# Designing a minibinder for a gammaproteobacterial phosphoesterase

The target is a phosphoesterase from Gammaproteobacteria: MLFVCSDIHGDYQALTLTLAAFKRSGASHLISLGDVLNHGPRNPVPAHYAPLKVAEDLNNIADKIIAVRGNCDSEVDQALCHFPLLAEYNQMLLGTRKIFLCHGHNYGPNQLPPLSPGDILVSGHSHIPQAQQQDGHFVLNPGSVSMPRQDWQASYALITEQQLQVCSLVDHQKLLSCPLDKN

The starting minibinder: SRDVDAARDLSRRLLQVVGDEDVREHIRVALDIVSNQDPAAPDNQQKIYETLEAVNGMARRLEAAGDPGDARTIRMLRRLFKALVNLIRANR

This is the structural model for those sequences.
């Protein structure tokens, strides 16, 4: 089981809830799709903006974090975080499926990397959750834990060999799901 | 400490050569914090974070411009950056 979150933007209250959801899930690793510490120049400053406390708490689990660079992440954020967060993308295997991790500002739903049927594209950036099959592959967006858009709740995602899920950060109810059938 | 002394000295020297007013303001705020306040206070750590962004951004802009006359200023910006990071991490 993989836990996926995105777009923390230095919101310490959102981070505290995210780490509680991670622990609750029993997942071994937390995937961050970027925009971790900086609020972003096009976003309002979050009410609980505390990027240094966000970094401190993430550093306590740095060995469990797989991250990719968001458009707001810089060398400043890397200097403060004890896990690599500036990779433009990451790739991993779930059984025979490739999982392609990106923030969504370069590669993403509108600029696809090479994908085989059944592979999973995981992206953030839009702050809008998504879990669906598209053109023979799957697309997953966990939404934002701090700044949800279009009347969505703050959310995270879970990936298993059986399904993609997007869950509410507050009450953990399933908001979206998509089965990963072998064919 | 050595990082406080470095941050103070480099800030003063950079204020003599950096022309960008936004960057200068962040450096002045960081200089006051390291000289006269508690760098570990949450509000002051946040201001140091913002100074790190300004200092890194200025160093990258000067590097991209490629003017050999900026080499010393770039080195001072990078050294100030490192001193401020060390101060934040030492106070955790």
């Amino acid at each position: 089981m993989l836990f996926v979150c995105s777009d923390i933007h230095g919101d310490y209250q959102a981070l505290t809830l995210t780490l509680a959801a991670f622990k609750r899930s029993g997942a071994s690793h937390l995937i961050s799709l970027g925009d971790v510490l900086n609020h972003g120049p096009r976003n309002p400053v979050p009410a609980h903006y505390a990027p240094l406390k966000v970094a401190e708490d993430l550093n306590n689990i740095a060995d469990k974090i797989i991250a990719v660079r968001g458009n707001c992440d810089s060398e400043v954020d890397q200097a403060l975080c004890h896990f690599p967060l500036l990779a433009e993308y990451n790739q991993m295997l779930l059984g025979t499926r490739k999982i392609f991790l990106c923030h969504g500002h370069n590669y993403g739903p509108n600029q696809l990397p090479p994908l085989s049927p059944g592979d999973i594209l995981v992206s953030g950036h839009s702050h809008i959750p998504q879990a669906q099959q598209q053109d023979g592959h799957f697309v997953l967006n966990p939404g934002s834990v701090s700044m949800p858009r279009q009347d969505w709740q703050a959310s995270y995602a879970l990936i298993t060999e059986q399904q993609l899920q997007v869950c509410s950060l507050v009450d953990h109810q399933k908001l979206l799901s998509c089965p990963l059938d072998k064919n | 400490s050595r990082d406080v002394d470095a941050a103070r000295d480099l800030s003063r020297r950079l204020l003599q050569v950096v022309g960008d007013e936004d960057v200068r303001e962040h450096i002045r705020v960081a200089l006051d914090i390291v000289s006269n306040q508690d760098p570990a206070a949450p509000d002051n750590q946040q201001k140091i974070y913002e100074t790190l962004e300004a200092v890194n951004g200025m160093a990258r802009r000067l590097e991209a411009a490629g003017d050999p006359g900026d080499a010393r200023t770039i080195r001072m910006l990078r050294r100030l950056f490192k001193a401020l990071v060390n101060l934040i991490r030492a106070n955790r």

All structures and outcomes here are computed rather than measured, so real binding may differ.

## Helix 3 and the surface around target P51

What happens when Y49R replaces a tyrosine on the binder's helix 3 with arginine?

Prediction: The mutation is expected to reduce affinity. Binder Y49 rests against target P51, L52, V76 and L80 and hydrogen-bonds to target D77. Arginine might seem a good partner for that aspartate, but no reliable bound arrangement emerges, perhaps because a flexible, charged chain covers the nonpolar residues poorly.

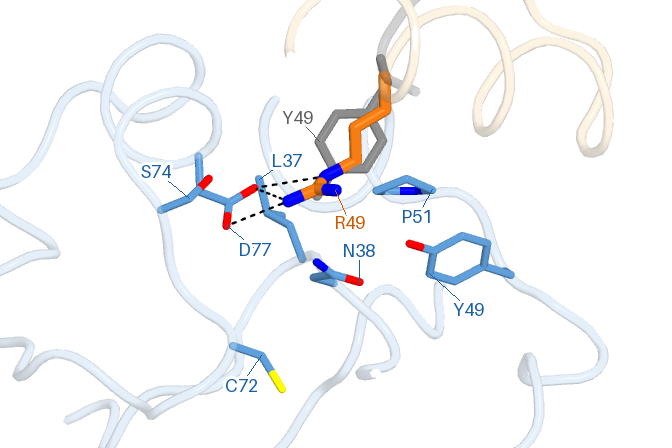
Binder Y49R near target N38, P51 and D77, with the old side chain gray, the new one orange and target residues blue. Only one of the repeated predictions is pictured each time, with dashes for its possible hydrogen bonds; a bond that most other predictions lack is treated as absent in the text.

How does a larger aromatic ring, Y49W, fare at the same position?

Prediction: Affinity is expected to fall relative to the starting design, and the binder's placement is uncertain. Tryptophan is bulkier than tyrosine and lacks the hydroxyl that reaches target D77, so aromatic character alone appears insufficient.

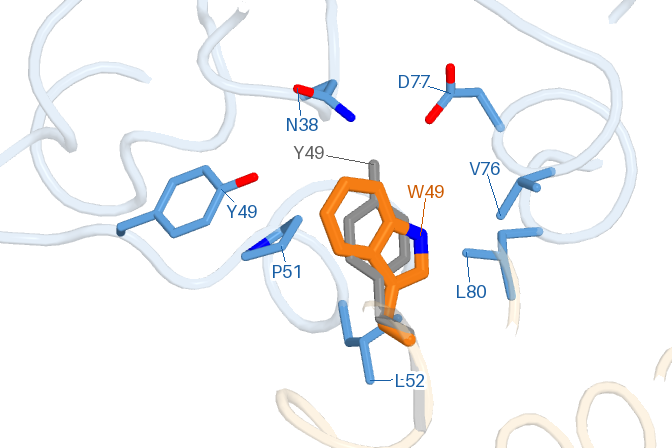
Binder Y49W among target P51, L52, V76, D77 and L80.

What about Y49N/I88M, pairing a small polar residue on helix 3 with methionine on helix 4?

Prediction: Together they are expected to reduce affinity greatly, so the starting design stays. Both original side chains touch target L52, whereas the variant has no dependable modelled position. Losing the ring is a plausible cause, but this design cannot separate the two mutations.

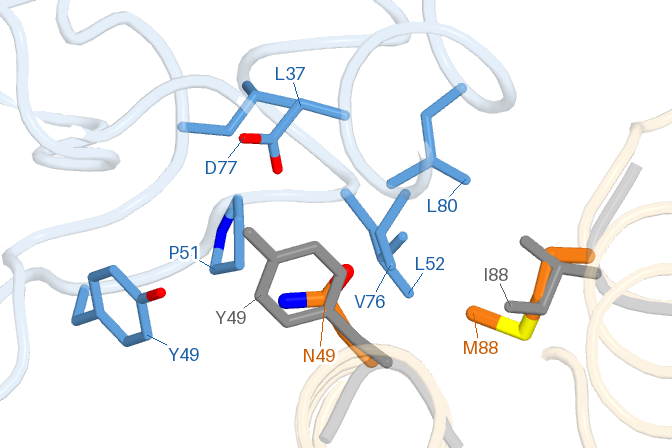
Binder Y49N/I88M with target P51, L52, V76 and L80.

## Helix 3 opposite target V76

What does L52E do, putting an acid in place of a binder leucine?

Prediction: A large loss of affinity is expected. Binder L52 lies against target V76, and with glutamate the complex cannot be modelled with confidence. A valine offers nothing to compensate a charge that is drawn out of water.

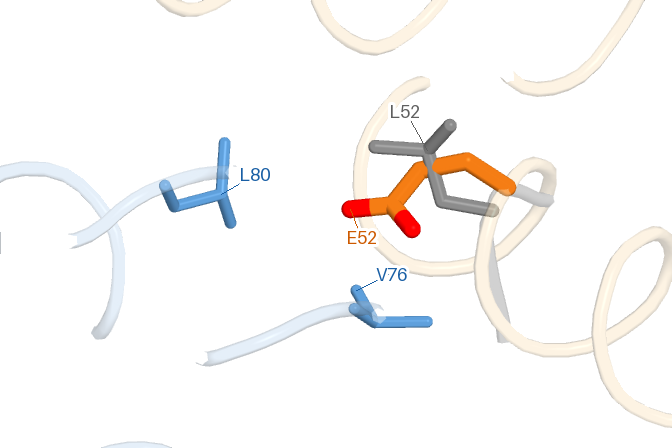
Binder L52E, laid onto the earlier design's pose, beside target V76 and L80.

And the opposite charge, L52K?

Prediction: This too is expected to reduce affinity sharply. The leucine contact with target V76 gives way to an uncertain arrangement, despite the acidic target D77 nearby. Since both charges fare badly, the position probably prefers a nonpolar side chain.

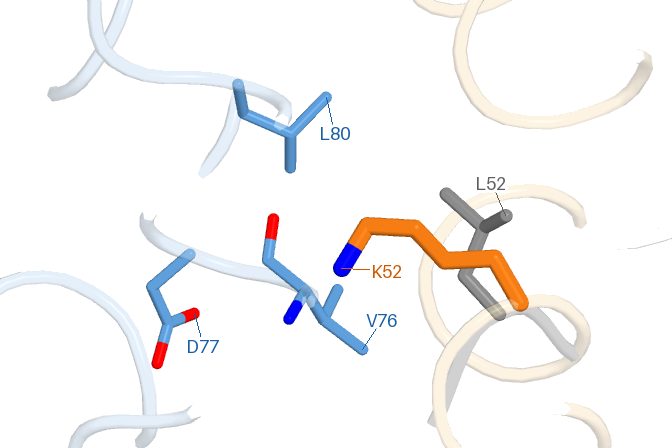
Binder L52K, overlaid on the earlier design's pose, with target V76, D77 and L80.

One residue along, what follows when E53V exchanges the binder's glutamate for valine?

Prediction: The mutation is expected to enhance affinity, making this the best design so far. Glutamate hydrogen-bonds to target N38 and leans on target V76, while valine only grazes them. Binder Y49, however, gains a hydrogen bond to target N38. Removing the acid may free that asparagine to pair with tyrosine.

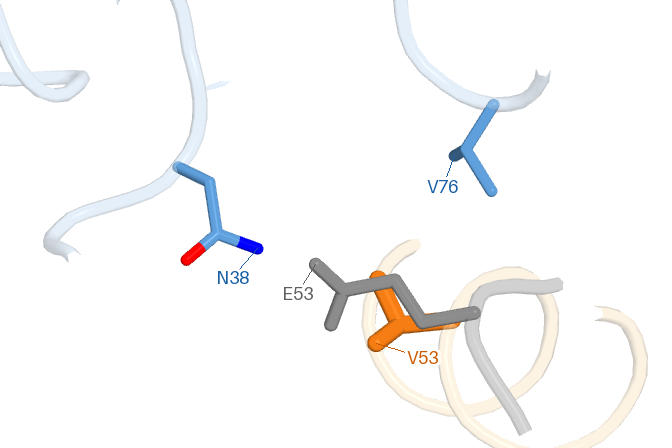
Binder E53V next to target N38 and V76.

## Binder position 49 and helix 4

With E53V carried forward, what does Y49N do on its own?

Prediction: Affinity is expected to drop steeply. In the best design so far, tyrosine touches target L37, P51, L52, V76 and L80 and hydrogen-bonds to target N38 and D77. Asparagine yields no trustworthy placement. Although it can form hydrogen bonds, it is probably too short to span this site.

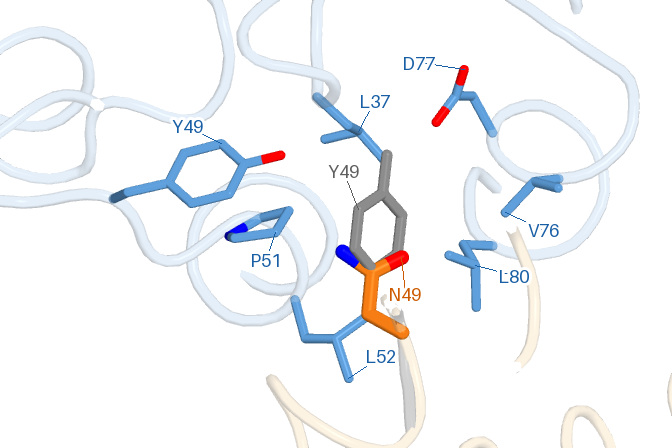
Binder Y49N, superimposed on the earlier design's pose, amid target L37, P51, V76 and D77.

How does a longer, nonpolar replacement, Y49M, compare with the tyrosine?

Prediction: It is expected to reduce affinity substantially, and the bound geometry is again unresolved. Methionine has neither the flat ring that meets the target's nonpolar patch nor the hydroxyl for target N38 and D77, suggesting that the site needs more than hydrophobicity.

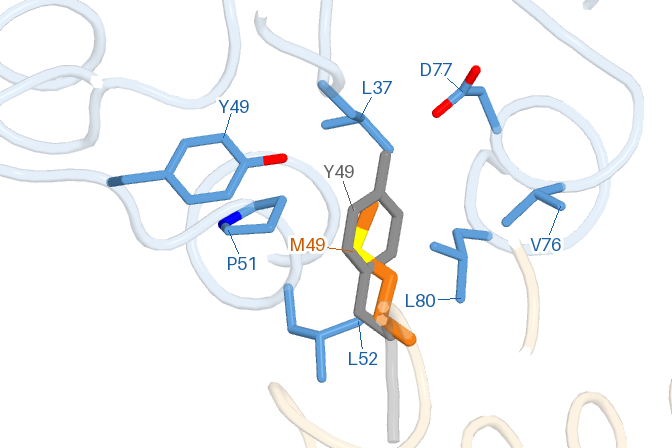
Binder Y49M surrounded by target L37, P51, L52, V76 and L80.

What comes of Y49F/R89K, which removes the tyrosine hydroxyl and swaps a helix 4 arginine for lysine?

Prediction: The pair is expected to enhance affinity and joins E53V in the best design so far. Phenylalanine keeps the ring's packing but loses the hydrogen bonds. Where binder R89 only brushes target A79 and H82, lysine hydrogen-bonds to the A79 backbone. Binder F81 also gains contact with target E75. This comparison alone cannot assign the credit to either mutation.

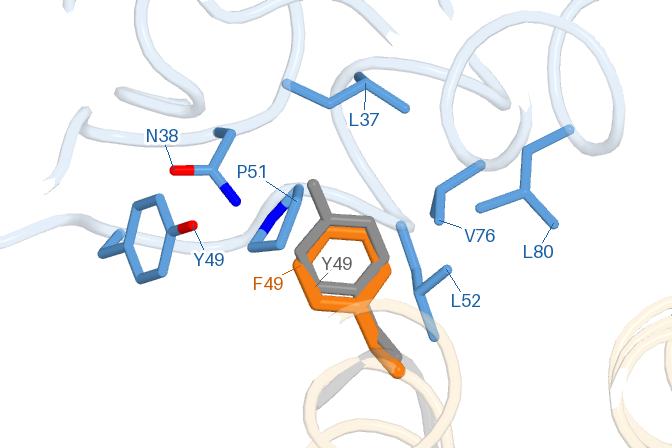
Binder Y49F with target L37, N38, P51, V76 and L80.

What if F81L trades a ring on the binder's helix 4 for leucine?

Prediction: Much weaker binding is expected, so F81 is retained. Phenylalanine lies across target E75, V76 and A79, whereas leucine scarcely reaches V76. Binder V53 also loses its packing against that valine, so the cost may extend to helix 3.

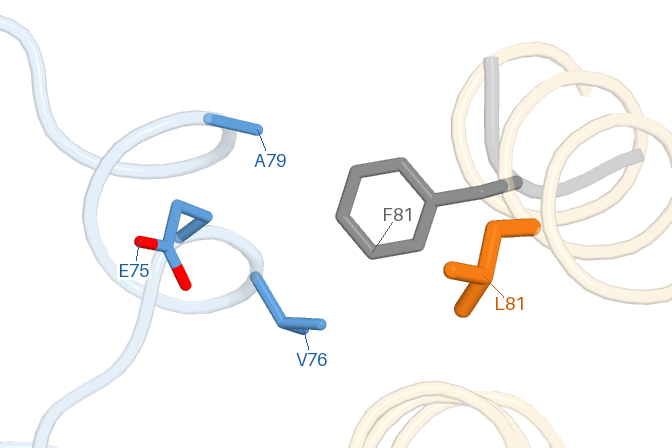
Binder F81L facing target E75, V76 and A79.

With binder K89 in place, what is the effect of returning to tyrosine through F49Y?

Prediction: The mutation is expected to enhance affinity and is carried forward. The ring still meets target P51, L52, V76 and L80, giving up target L37 while regaining the hydrogen bond to target N38. Only the hydroxyl is added, so that bond probably helps. This design also differs from the E53V design only by R89K, which points to lysine as the helpful half of the earlier pair.

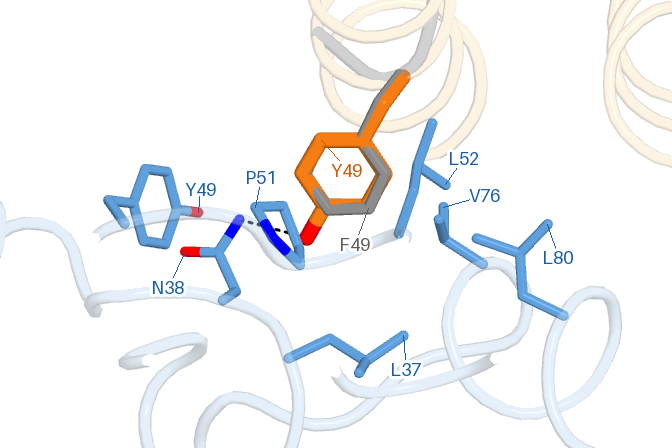
Binder F49Y near target L37, N38, P51 and L52.

## Helices 3 and 4 across the target face

How does the design respond to L52A/R92Q, which shortens a helix 3 side chain and replaces the binder's terminal arginine with glutamine?

Prediction: Affinity is expected to rise, and both mutations enter the best design so far. Alanine still touches target V76. Arginine's salt bridge to target E56 and packing against target L52 give way to glancing glutamine contacts with target E56 and L80.

Elsewhere, binder Y49 gains hydrogen bonds to target D77 and the backbone of target N38, and binder E50 gains one to the target's own Y49. Binder F81 and V85 lose target A79. A smaller residue 52 may let helix 3 settle differently, though neither mutation is tested alone.

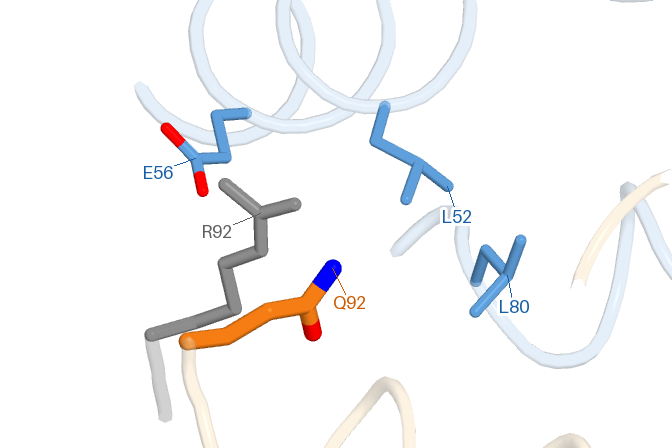
Binder R92Q alongside target L52, E56 and L80.

What happens when F81E puts an acid in place of the helix 4 phenylalanine?

Prediction: It is expected to enhance affinity, and glutamate is kept. The ring's contact with target E75 disappears, but glutamate still rests on target V76, which binder V85 now reaches too. These contacts do not readily explain why glutamate helps where leucine hurts. The surrounding design differs, however: here F81 has already lost target A79, so its ring may matter less.

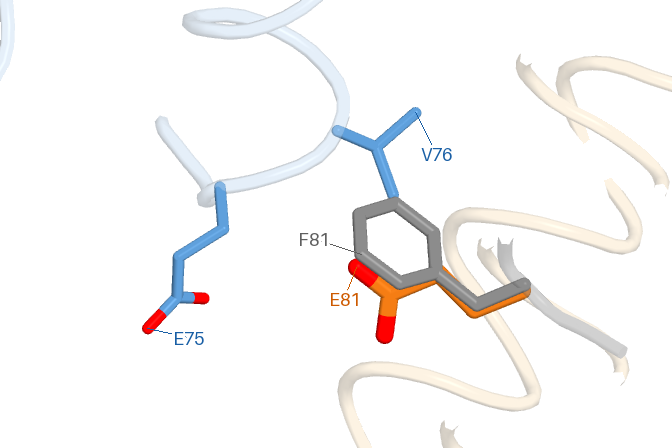
Binder F81E beside target E75 and V76.

What does Y49F/R60P do, removing the hydroxyl and placing proline farther along helix 3?

Prediction: The combination is expected to reduce affinity severely and is not kept. Phenylalanine preserves the nonpolar packing but loses the hydrogen bonds to target N38 and D77. Binder R60, although close to the like-charged target R69, forms a salt bridge with target E75. Proline makes no lasting contact and may also distort the helix. Either mutation could contribute.

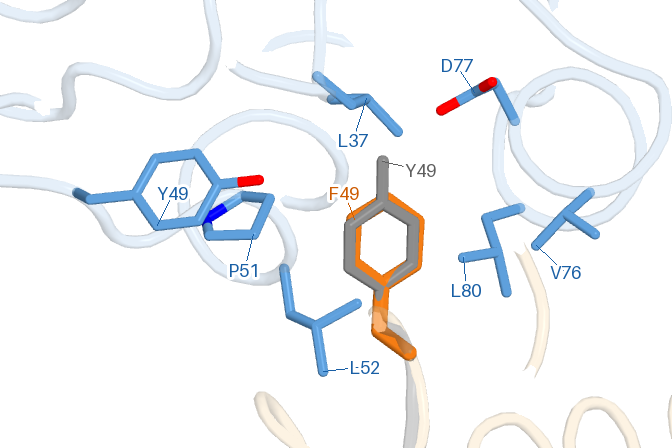
Binder Y49F among target L37, P51, V76, D77 and L80.

What about Q46T/K89L, with threonine early in helix 3 and leucine late in helix 4?

Prediction: Affinity is expected to stay about the same, and the best design so far stands. Threonine touches target Y49 and P51 as glutamine does. Binder K89 now only skims target A79 and L80, and leucine does likewise, so both positions appear tolerant in this setting.

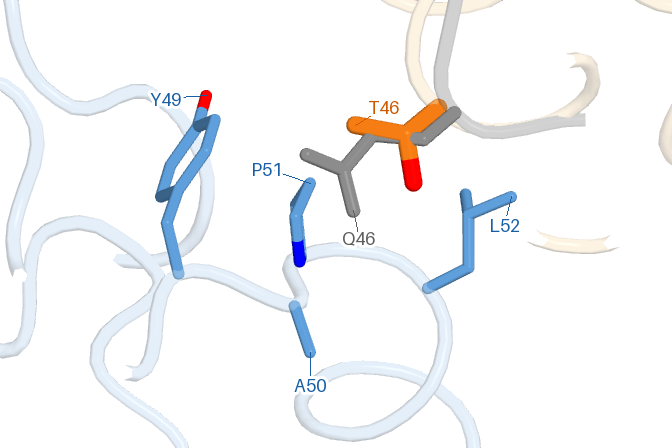
Binder Q46T next to target Y49, A50, P51 and L52.

## The whole interface

The best design overall carries L52A/E53V/F81E/R89K/R92Q and is expected to bind far more tightly than the starting design, through a confidently modelled interface.

Its sequence: SRDVDAARDLSRRLLQVVGDEDVREHIRVALDIVSNQDPAAPDNQQKIYETAVAVNGMARRLEAAGDPGDARTIRMLRRLEKALVNLIKANQ

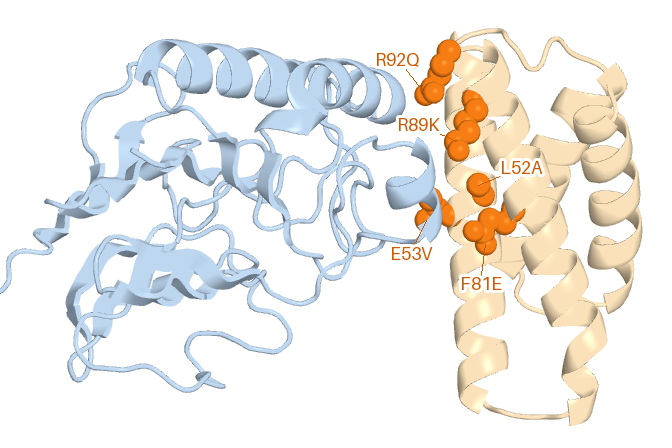
The final complex, with the target pale blue, the binder pale orange and side chains that differ from the start as orange spheres.

What, then, does this target want from a binder? The predictions favor tyrosine at binder position 49, its ring against target P51, L52, V76 and L80 and its hydroxyl engaging target N38 and D77. Around target V76, they favor small nonpolar residues, binder A52 and V53, accompanied by N56, E81 and V85. The favored design also pairs binder E50 with target Y49, binder R60 with target E75, and nonpolar binder I88 with target L52 and L80.

The predictions argue against replacing binder Y49, placing a charge at binder position 52, or combining loss of the hydroxyl with proline at 60. Binder positions 46 and 89 allow some latitude, whereas 81 follows no simple rule of hydrophobicity and is best judged together with its neighbors.